Engineer: The target is mycothiol acetyltransferase from Bacillota: MVELITAFDKAIIRRLVELEADAFGAGGMNEWQLVPLIRHGHVYVTRKAGEVIGAVQYMLDWHNPKKAYMIGVSIAKEQRGQGVGTGFIKETFTPLAAEGIEEVELTVDPANAAAVKVYKGKLGFTVTEFRRDEYGDGEDRLVMKLSLKKCK

The starting minibinder is: SKMFKDVRDFIDFLEEEAGNPADFEYNLSILKKLKKILKDYPEAKKVIEEMIKLQTKVVDKKSMTKKEEKKFRKLTKKLRKIVEKEEAENQ

This is the structural model for those sequences.
């Protein structure tokens, strides 16, 4: 059920902004970040009954185009807690691997035990680095990586 | 409760990753977080403080001996038992 967004439809972009705001509030992405990611990165969505209920954004590492960085994941409020996000993210690995991506990296709030457990236990990510103050004072990030070499 | 679920998830990580050098700094970060979360649980706090002393040494020297790993795993199991007891008493 995963779909790569390649067309610029005002309705889809508006929905993506809505998902970001619902998930992250003021810290969510708007059109200024999402449109370049659609054009120059990858934005995948998942749908239920025709409606976009989740989105994930990837960008390539400039110095290693076989490594994709997962920027963020948003899931519609009514779909949270049902394993939808986990399944959706996992489904993006196959098309990424088909394009030659060998590694996915993300960062997560080190205090978010639930997210770390999901990435490690459900999706197979491993911790590779702890970055202090990555997004400013007190905004530490845990770096996790997943090899996609087995997904080919 | 959400607090106890988070505590259990952290303890699970500590059990699985005790001897993994990639996790030494994160494990210390987890322990410091758990100390704050469980500040009102003296028995748990005492175990966590002992684990912090051990893990700080591990981080500083960037290595963990077999004896240190065994002690860390023993303390992690002790912490889990205390947390399970406290969670049951708060039901």
């Amino acid at each position: 059920m995963v779909e790569l967004i390649t067309a610029f439809d005002k309705a889809i972009i508006r929905r993506l902004v809505e998902l970001e705001a619902d998930a992250f509030g003021a810290g969510g992405m708007n059109e200024w970040q999402l449109v370049p990611l659609i054009r120059h990165g990858h934005v995948y969505v998942t749908r239920k009954a025709g409606e976009v209920i989740g989105a994930v954004q990837y960008m390539l590492d400039w110095h290693n185009p076989k490594k994709a960085y997962m920027i963020g994941v948003s899931i519609a409020k009514e779909q949270r807690g049902q394993g939808v996000g986990t399944g959706f993210i996992k489904e993006t690995f196959t098309p990424l691997a088909a394009e030659g991506i060998e590694e996915v990296e993300l960062t997560v709030d080190p205090a978010n035990a639930a997210a770390v457990k999901v990435y490690k236990g459900k999706l197979g990510f491993t911790v590779t680095e702890f970055r202090r103050d990555e997004y400013g004072d007190g905004e530490d990030r845990l770096v996790m990586k997943l090899s996609l070499k087995k997904c080919k | 409760s959400k607090m106890f679920k988070d505590v259990r998830d952290f303890i699970d990580f500590l059990e699985e990753e005790a001897g993994n050098p990639a996790d030494f700094e994160y494990n210390l970060s987890i322990l410091k977080k758990l100390k704050k979360i469980l500040k009102d649980y003296p028995e748990a706090k005492k175990v966590i403080e002992e684990m912090i002393k051990l893990q700080t040494k591990v981080v500083d020297k960037k290595s963990m001996t077999k004896k240190e790993e065994k002690k860390f795993r023993k303390l992690t199991k002790k912490l889990r038992k205390i947390v399970e007891k406290e969670e049951a008493e708060n039901q």

Analyst: Every structure and outcome here is a computed prediction, not a measurement.

Engineer: What happens with the binder replacements F10L and Y26E?

Analyst: Phe10 rests on target Ala111 and Ala113, while Tyr26 contacts target Pro110, Phe130 and Leu142 and hydrogen-bonds to the Pro110 backbone. The candidate ranks far worse, with no reliable pose. Losing aromatic rings from a nonpolar surface probably hurts, though neither replacement is isolated.

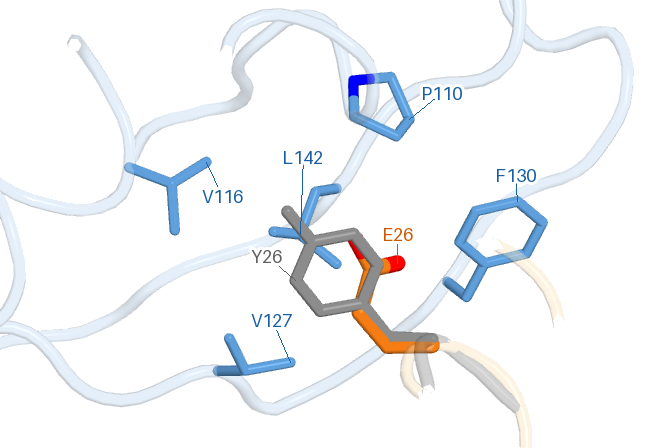
Y26E is overlaid on the earlier pose, with the old side chain gray, the new one orange, and target residues including Pro110, Phe130 and Leu142 blue. Throughout, dashed lines are the polar contacts of just the one model drawn; the text goes by what most predictions agree on, which may be fewer bonds.

Engineer: And E25F with K33E?

Analyst: Binder Glu25 lies against target Phe130, and Lys33 grazes target Ala111. The pair is predicted to be very damaging. No dependable pose emerges, so the contacts cannot explain why.

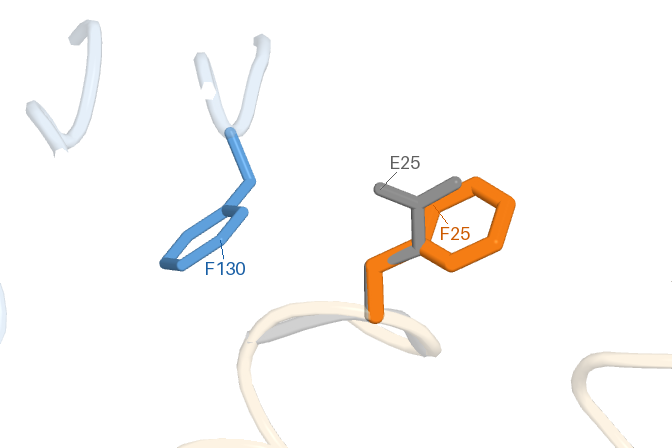
E25F is overlaid on the earlier pose beside target Phe130.

Engineer: What about S29V, in the binder's second helix?

Analyst: Ser29 also touches target Phe130. Valine ranks far worse and leaves the binder's placement uncertain. Branching close to the backbone may suit this helical site poorly.

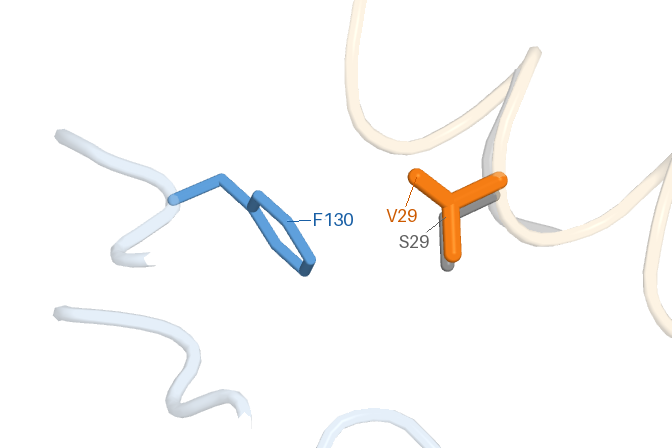
S29V is shown with target Phe130.

Engineer: How does E17Q fare, in the first helix?

Analyst: Glu17 leans on target Lys120 and forms a salt bridge with it. The candidate is predicted to bind worse, without a clear pose. Glutamine is similar in size but neutral, suggesting that the charge matters.

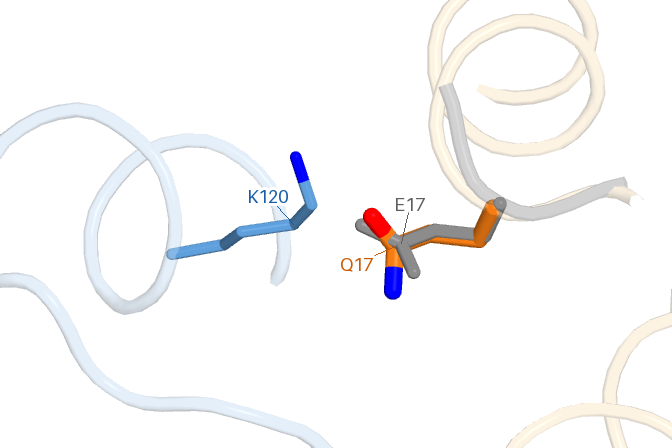
E17Q appears beside target Lys120.

Engineer: What does S29F do?

Analyst: It replaces the serine against target Phe130. This candidate ranks far better and becomes the current lead. Phe29 reaches target Pro110 and Ala111 as well as Phe130, so its ring probably covers a nonpolar patch that serine leaves exposed.

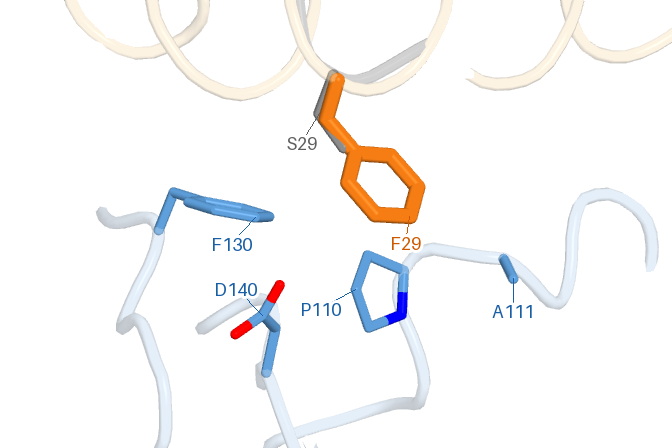
S29F is shown with target Pro110, Ala111, Phe130 and Asp140.

Engineer: Suppose F13P and D23T are added to that.

Analyst: Binder Phe13 contacts target Val116, Lys120 and Val127, and Asp23, in a binder loop, also meets Val127. Predicted binding is far worse. Thr23 keeps its contact and binder Ala22 gains target Thr128, but Pro13 has no stable partner. Binder Glu17 loses its packing against Lys120, and Tyr26 its hydrogen bond. Proline may distort the first helix, though its effect is not isolated.

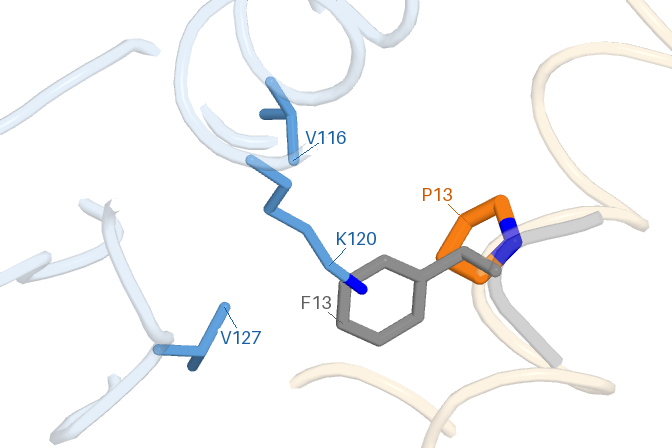
F13P appears with target Val116, Lys120 and Val127.

Engineer: And F29R?

Analyst: Phe29 spans target Pro110, Ala111 and Phe130. Arginine ranks far worse than the current lead, with no trustworthy pose. A flexible, charged side chain is probably a poor match for that patch.

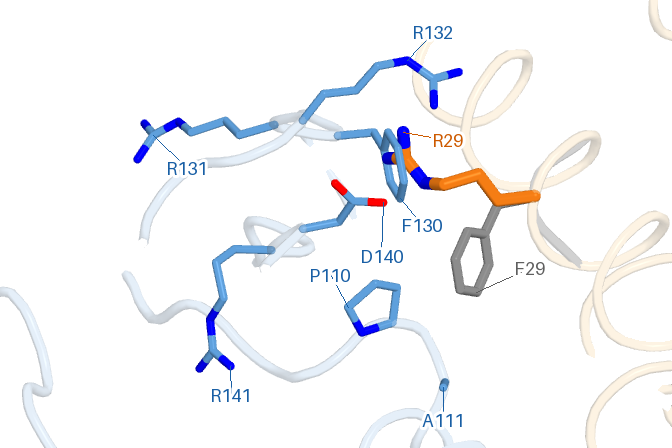
F29R is overlaid on the earlier pose near target Pro110, Ala111, Phe130 and their neighbours.

Engineer: How about F29I?

Analyst: This removes the same ring from the same patch and is predicted to be very damaging. The binder's position is unresolved. Being hydrophobic seems insufficient, and isoleucine shares valine's branching near the backbone.

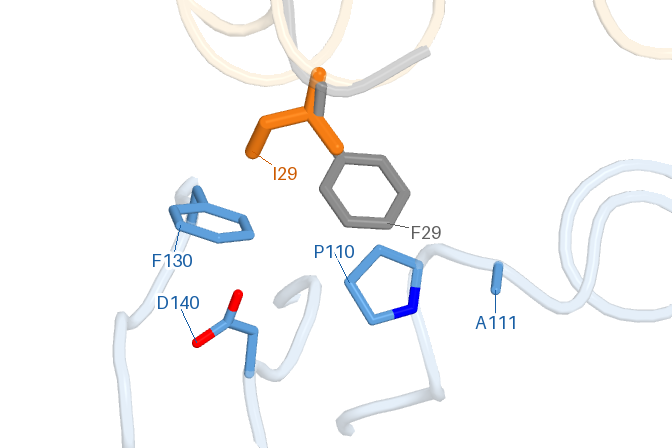
F29I is shown with target Pro110, Ala111, Phe130 and Asp140.

Engineer: What comes of F10G with E25D?

Analyst: Phe10 covers target Ala111 and Ala113, and Glu25 touches target Phe130. Together the replacements rank far worse. Asp25 keeps Phe130 and adds a salt bridge to target Arg132, binder Ala22 meets target Thr128, and binder Lys33 hydrogen-bonds to the Ala111 backbone. However, Gly10 makes no lasting contact, and binder Asp9, Asp12 and Phe13 lose interactions with target Ala113, Lys117 and Val116, respectively. Glycine may loosen the first helix enough to outweigh the gains, but Asp25 could contribute too.

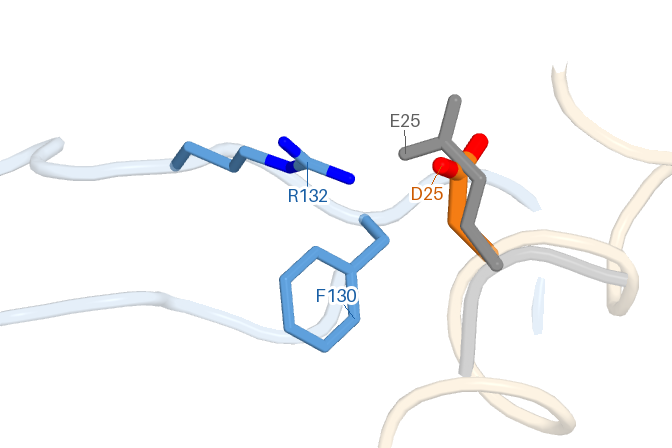
E25D appears with target Phe130 and Arg132.

Engineer: What about F29W?

Analyst: Phe29 sits on target Pro110, Ala111 and Phe130. Tryptophan is predicted to bind worse, a smaller setback than arginine or isoleucine. It keeps those partners, suggesting that an aromatic ring suits the site but a larger one fits less well.

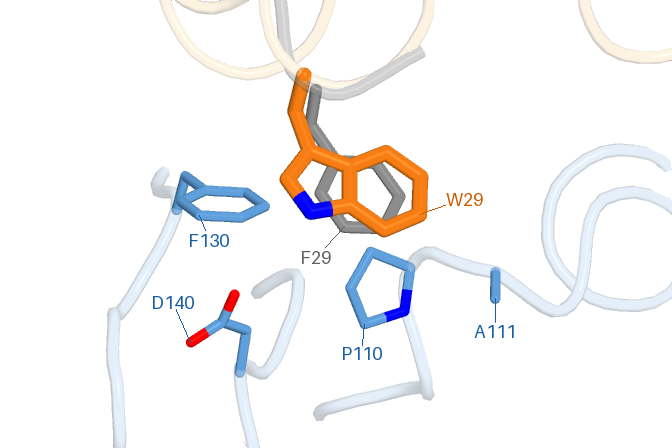
F29W is shown with target Pro110, Ala111, Phe130 and Asp140.

Engineer: And A22I, in the binder loop?

Analyst: Ala22 lightly brushes target Val127 and Thr128. The ranking hardly moves, so alanine stays. Isoleucine packs against both strand residues, but the added contact brings no evident benefit.

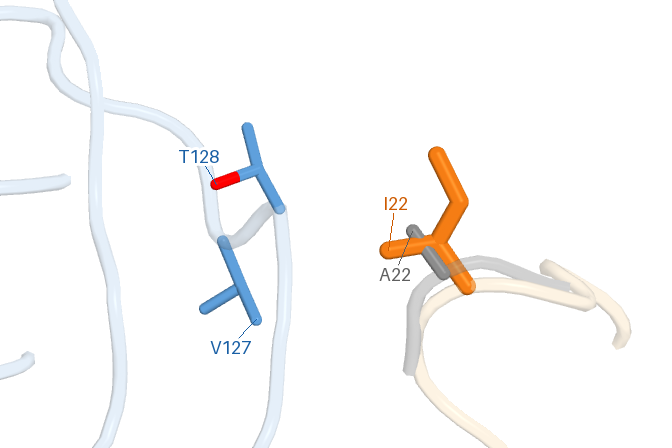
A22I appears beside target Val127 and Thr128.

Engineer: How do F13L and D23A fare?

Analyst: Phe13 touches target Val116, Lys120 and Val127, the last shared with binder Asp23. The pair is predicted to be advantageous, and both join Phe29 in the current lead. Leu13 contacts target Ala113, Val116, Lys117 and Lys120, while Ala23 only skims Val127. Binder Asp12, Glu16 and Glu17 gain packing against Lys117, Lys120 and Val127, respectively. Leucine may seat the first helix better against the target helix, though either replacement could be responsible.

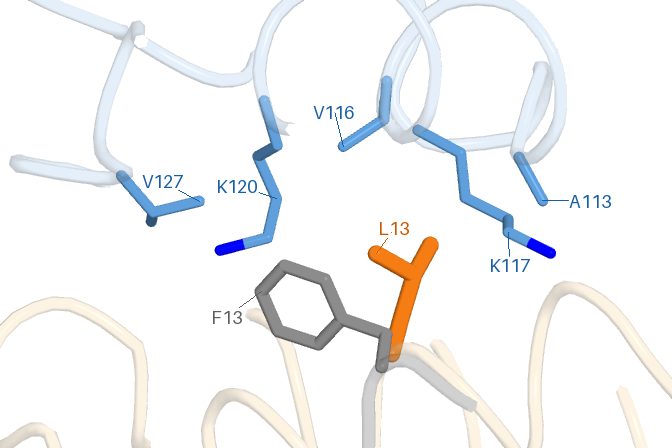
F13L is shown with target Ala113, Val116, Lys117, Lys120 and Val127.

Engineer: What does F10H do on that background?

Analyst: Phe10 lies over target Ala111 and Ala113. Histidine ranks about the same and is not kept. It retains Ala113, while binder Lys33 picks up Ala111 and binder Tyr26 loses its hydrogen bond. A more polar ring apparently suffices, and that bond may be dispensable.

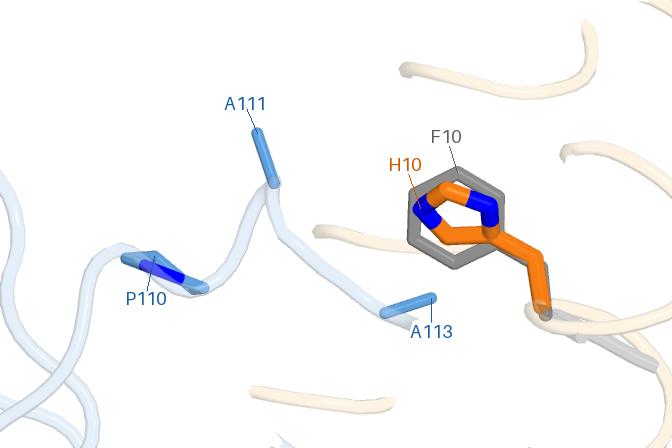
F10H appears with target Pro110, Ala111 and Ala113.

Engineer: And E16Q?

Analyst: Glu16 packs against target Lys120 and pairs with its charge. Glutamine is predicted to be tolerated, leaving the current lead unchanged. The packing survives without the salt bridge, perhaps because binder Glu17 already balances that lysine.

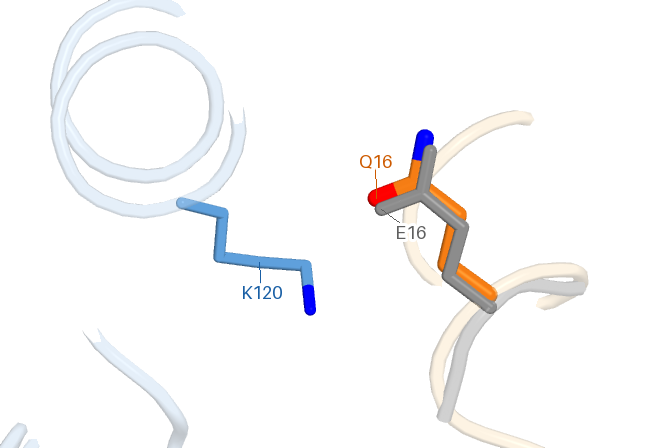
E16Q is shown beside target Lys120.

Engineer: What about K62G with S63E?

Analyst: Lys62 and Ser63 occupy a binder loop with no persistent target contact. The candidate ranks about level and is not carried forward. Neither new residue engages the target, which probably explains the indifference.

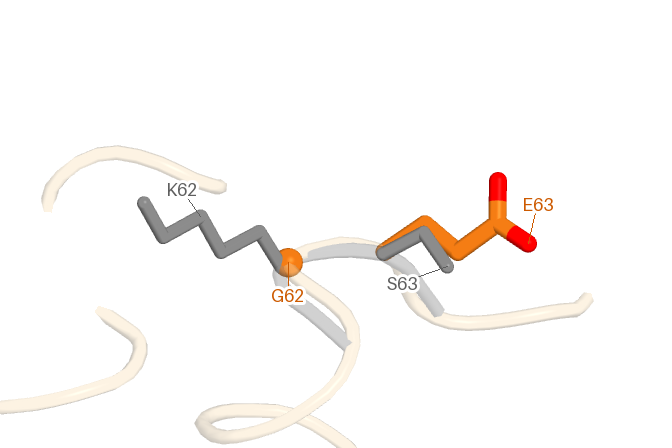
K62G and S63E are shown with no target residue close enough to draw.

Engineer: How does E16D compare?

Analyst: It shortens the glutamate bridging to target Lys120. Predicted binding is essentially unchanged, and Glu16 stays. Aspartate touches the lysine without a salt bridge, again suggesting that this bridge is optional.

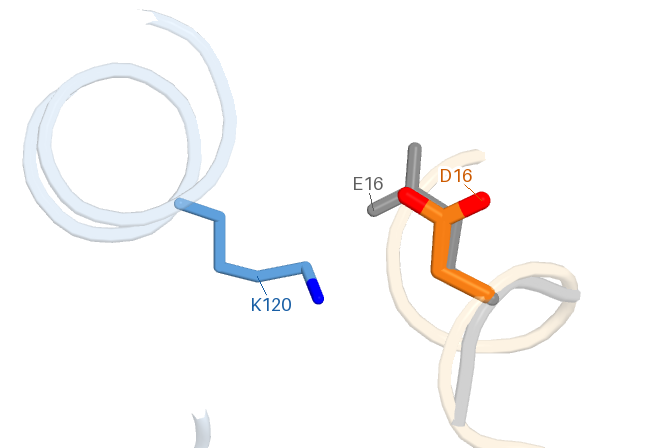
E16D appears beside target Lys120.

Engineer: And D9Q with Y26T?

Analyst: Asp9 contacts target Ala113 and Lys117, forming a salt bridge with the latter. Tyr26 lies against target Pro110, Phe130 and Leu142, with its hydrogen bond to the Pro110 backbone. This candidate ranks far worse. Gln9 touches only target Ala114, and Thr26 only Leu142. Lost charge pairing and lost aromatic coverage may both contribute.

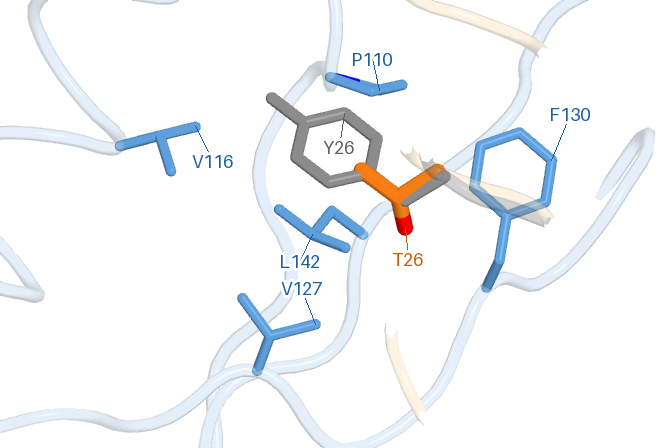
Y26T is shown with target Pro110, Val116, Val127, Phe130 and Leu142.

Engineer: What happens with N20V and F29Q?

Analyst: Asn20, in a binder loop, hydrogen-bonds to the backbone of target Val127, and Phe29 covers target Pro110, Ala111 and Phe130. The combination is predicted to bind far worse. Val20 holds no steady contact, Gln29 keeps only Phe130, and binder Glu17 leaves Val127. Losing the ring is a plausible cause, but valine's side chain also cannot supply asparagine's hydrogen bond.

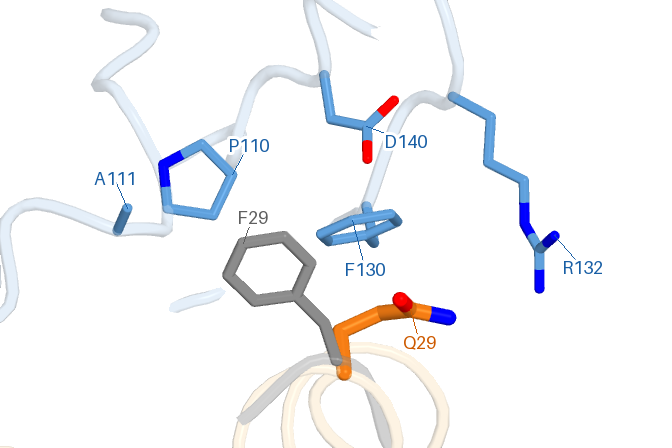
F29Q appears with target Pro110, Ala111, Phe130, Arg132 and Asp140.

Engineer: Which candidate is best overall?

Analyst: The one carrying S29F, F13L and D23A, which ranks far better than the start and has a confidently predicted interface: SKMFKDVRDFIDLLEEEAGNPAAFEYNLFILKKLKKILKDYPEAKKVIEEMIKLQTKVVDKKSMTKKEEKKFRKLTKKLRKIVEKEEAENQ

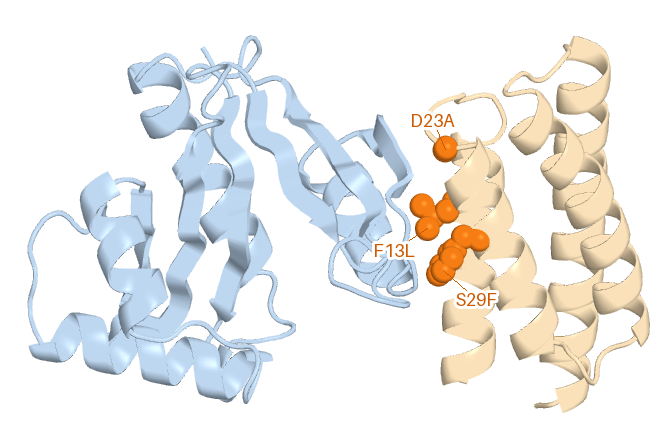
The whole complex shows the target in pale blue, the binder in pale orange, and side chains changed from the start as orange spheres.

Engineer: So what does this target want from a binder?

Analyst: The predictions favor aromatic coverage around target Pro110, Ala111, Phe130 and Leu142. Phenylalanine at binder position 29 has the clearest support, with Tyr26 alongside, although the evidence for Tyr26 comes from paired replacements. On the binder's first helix, they favor phenylalanine or histidine at 10, and leucine at 13 when accompanied by Ala23 in the loop.

They also favor acids facing the target's lysines. Binder Asp9 and Asp12 pair with Lys117, and at Lys120 the charge of binder Glu17 appears to matter more than that of Glu16. Binder Asn20, Ala22 and Glu25 complete the interface along the target strand.

The predictions disfavor serine, valine, isoleucine, arginine and, more mildly, tryptophan at 29, as well as candidates that strip the ring from 26 or put glycine at 10 or proline at 13. Extra contacts alone do not ensure a better ranking.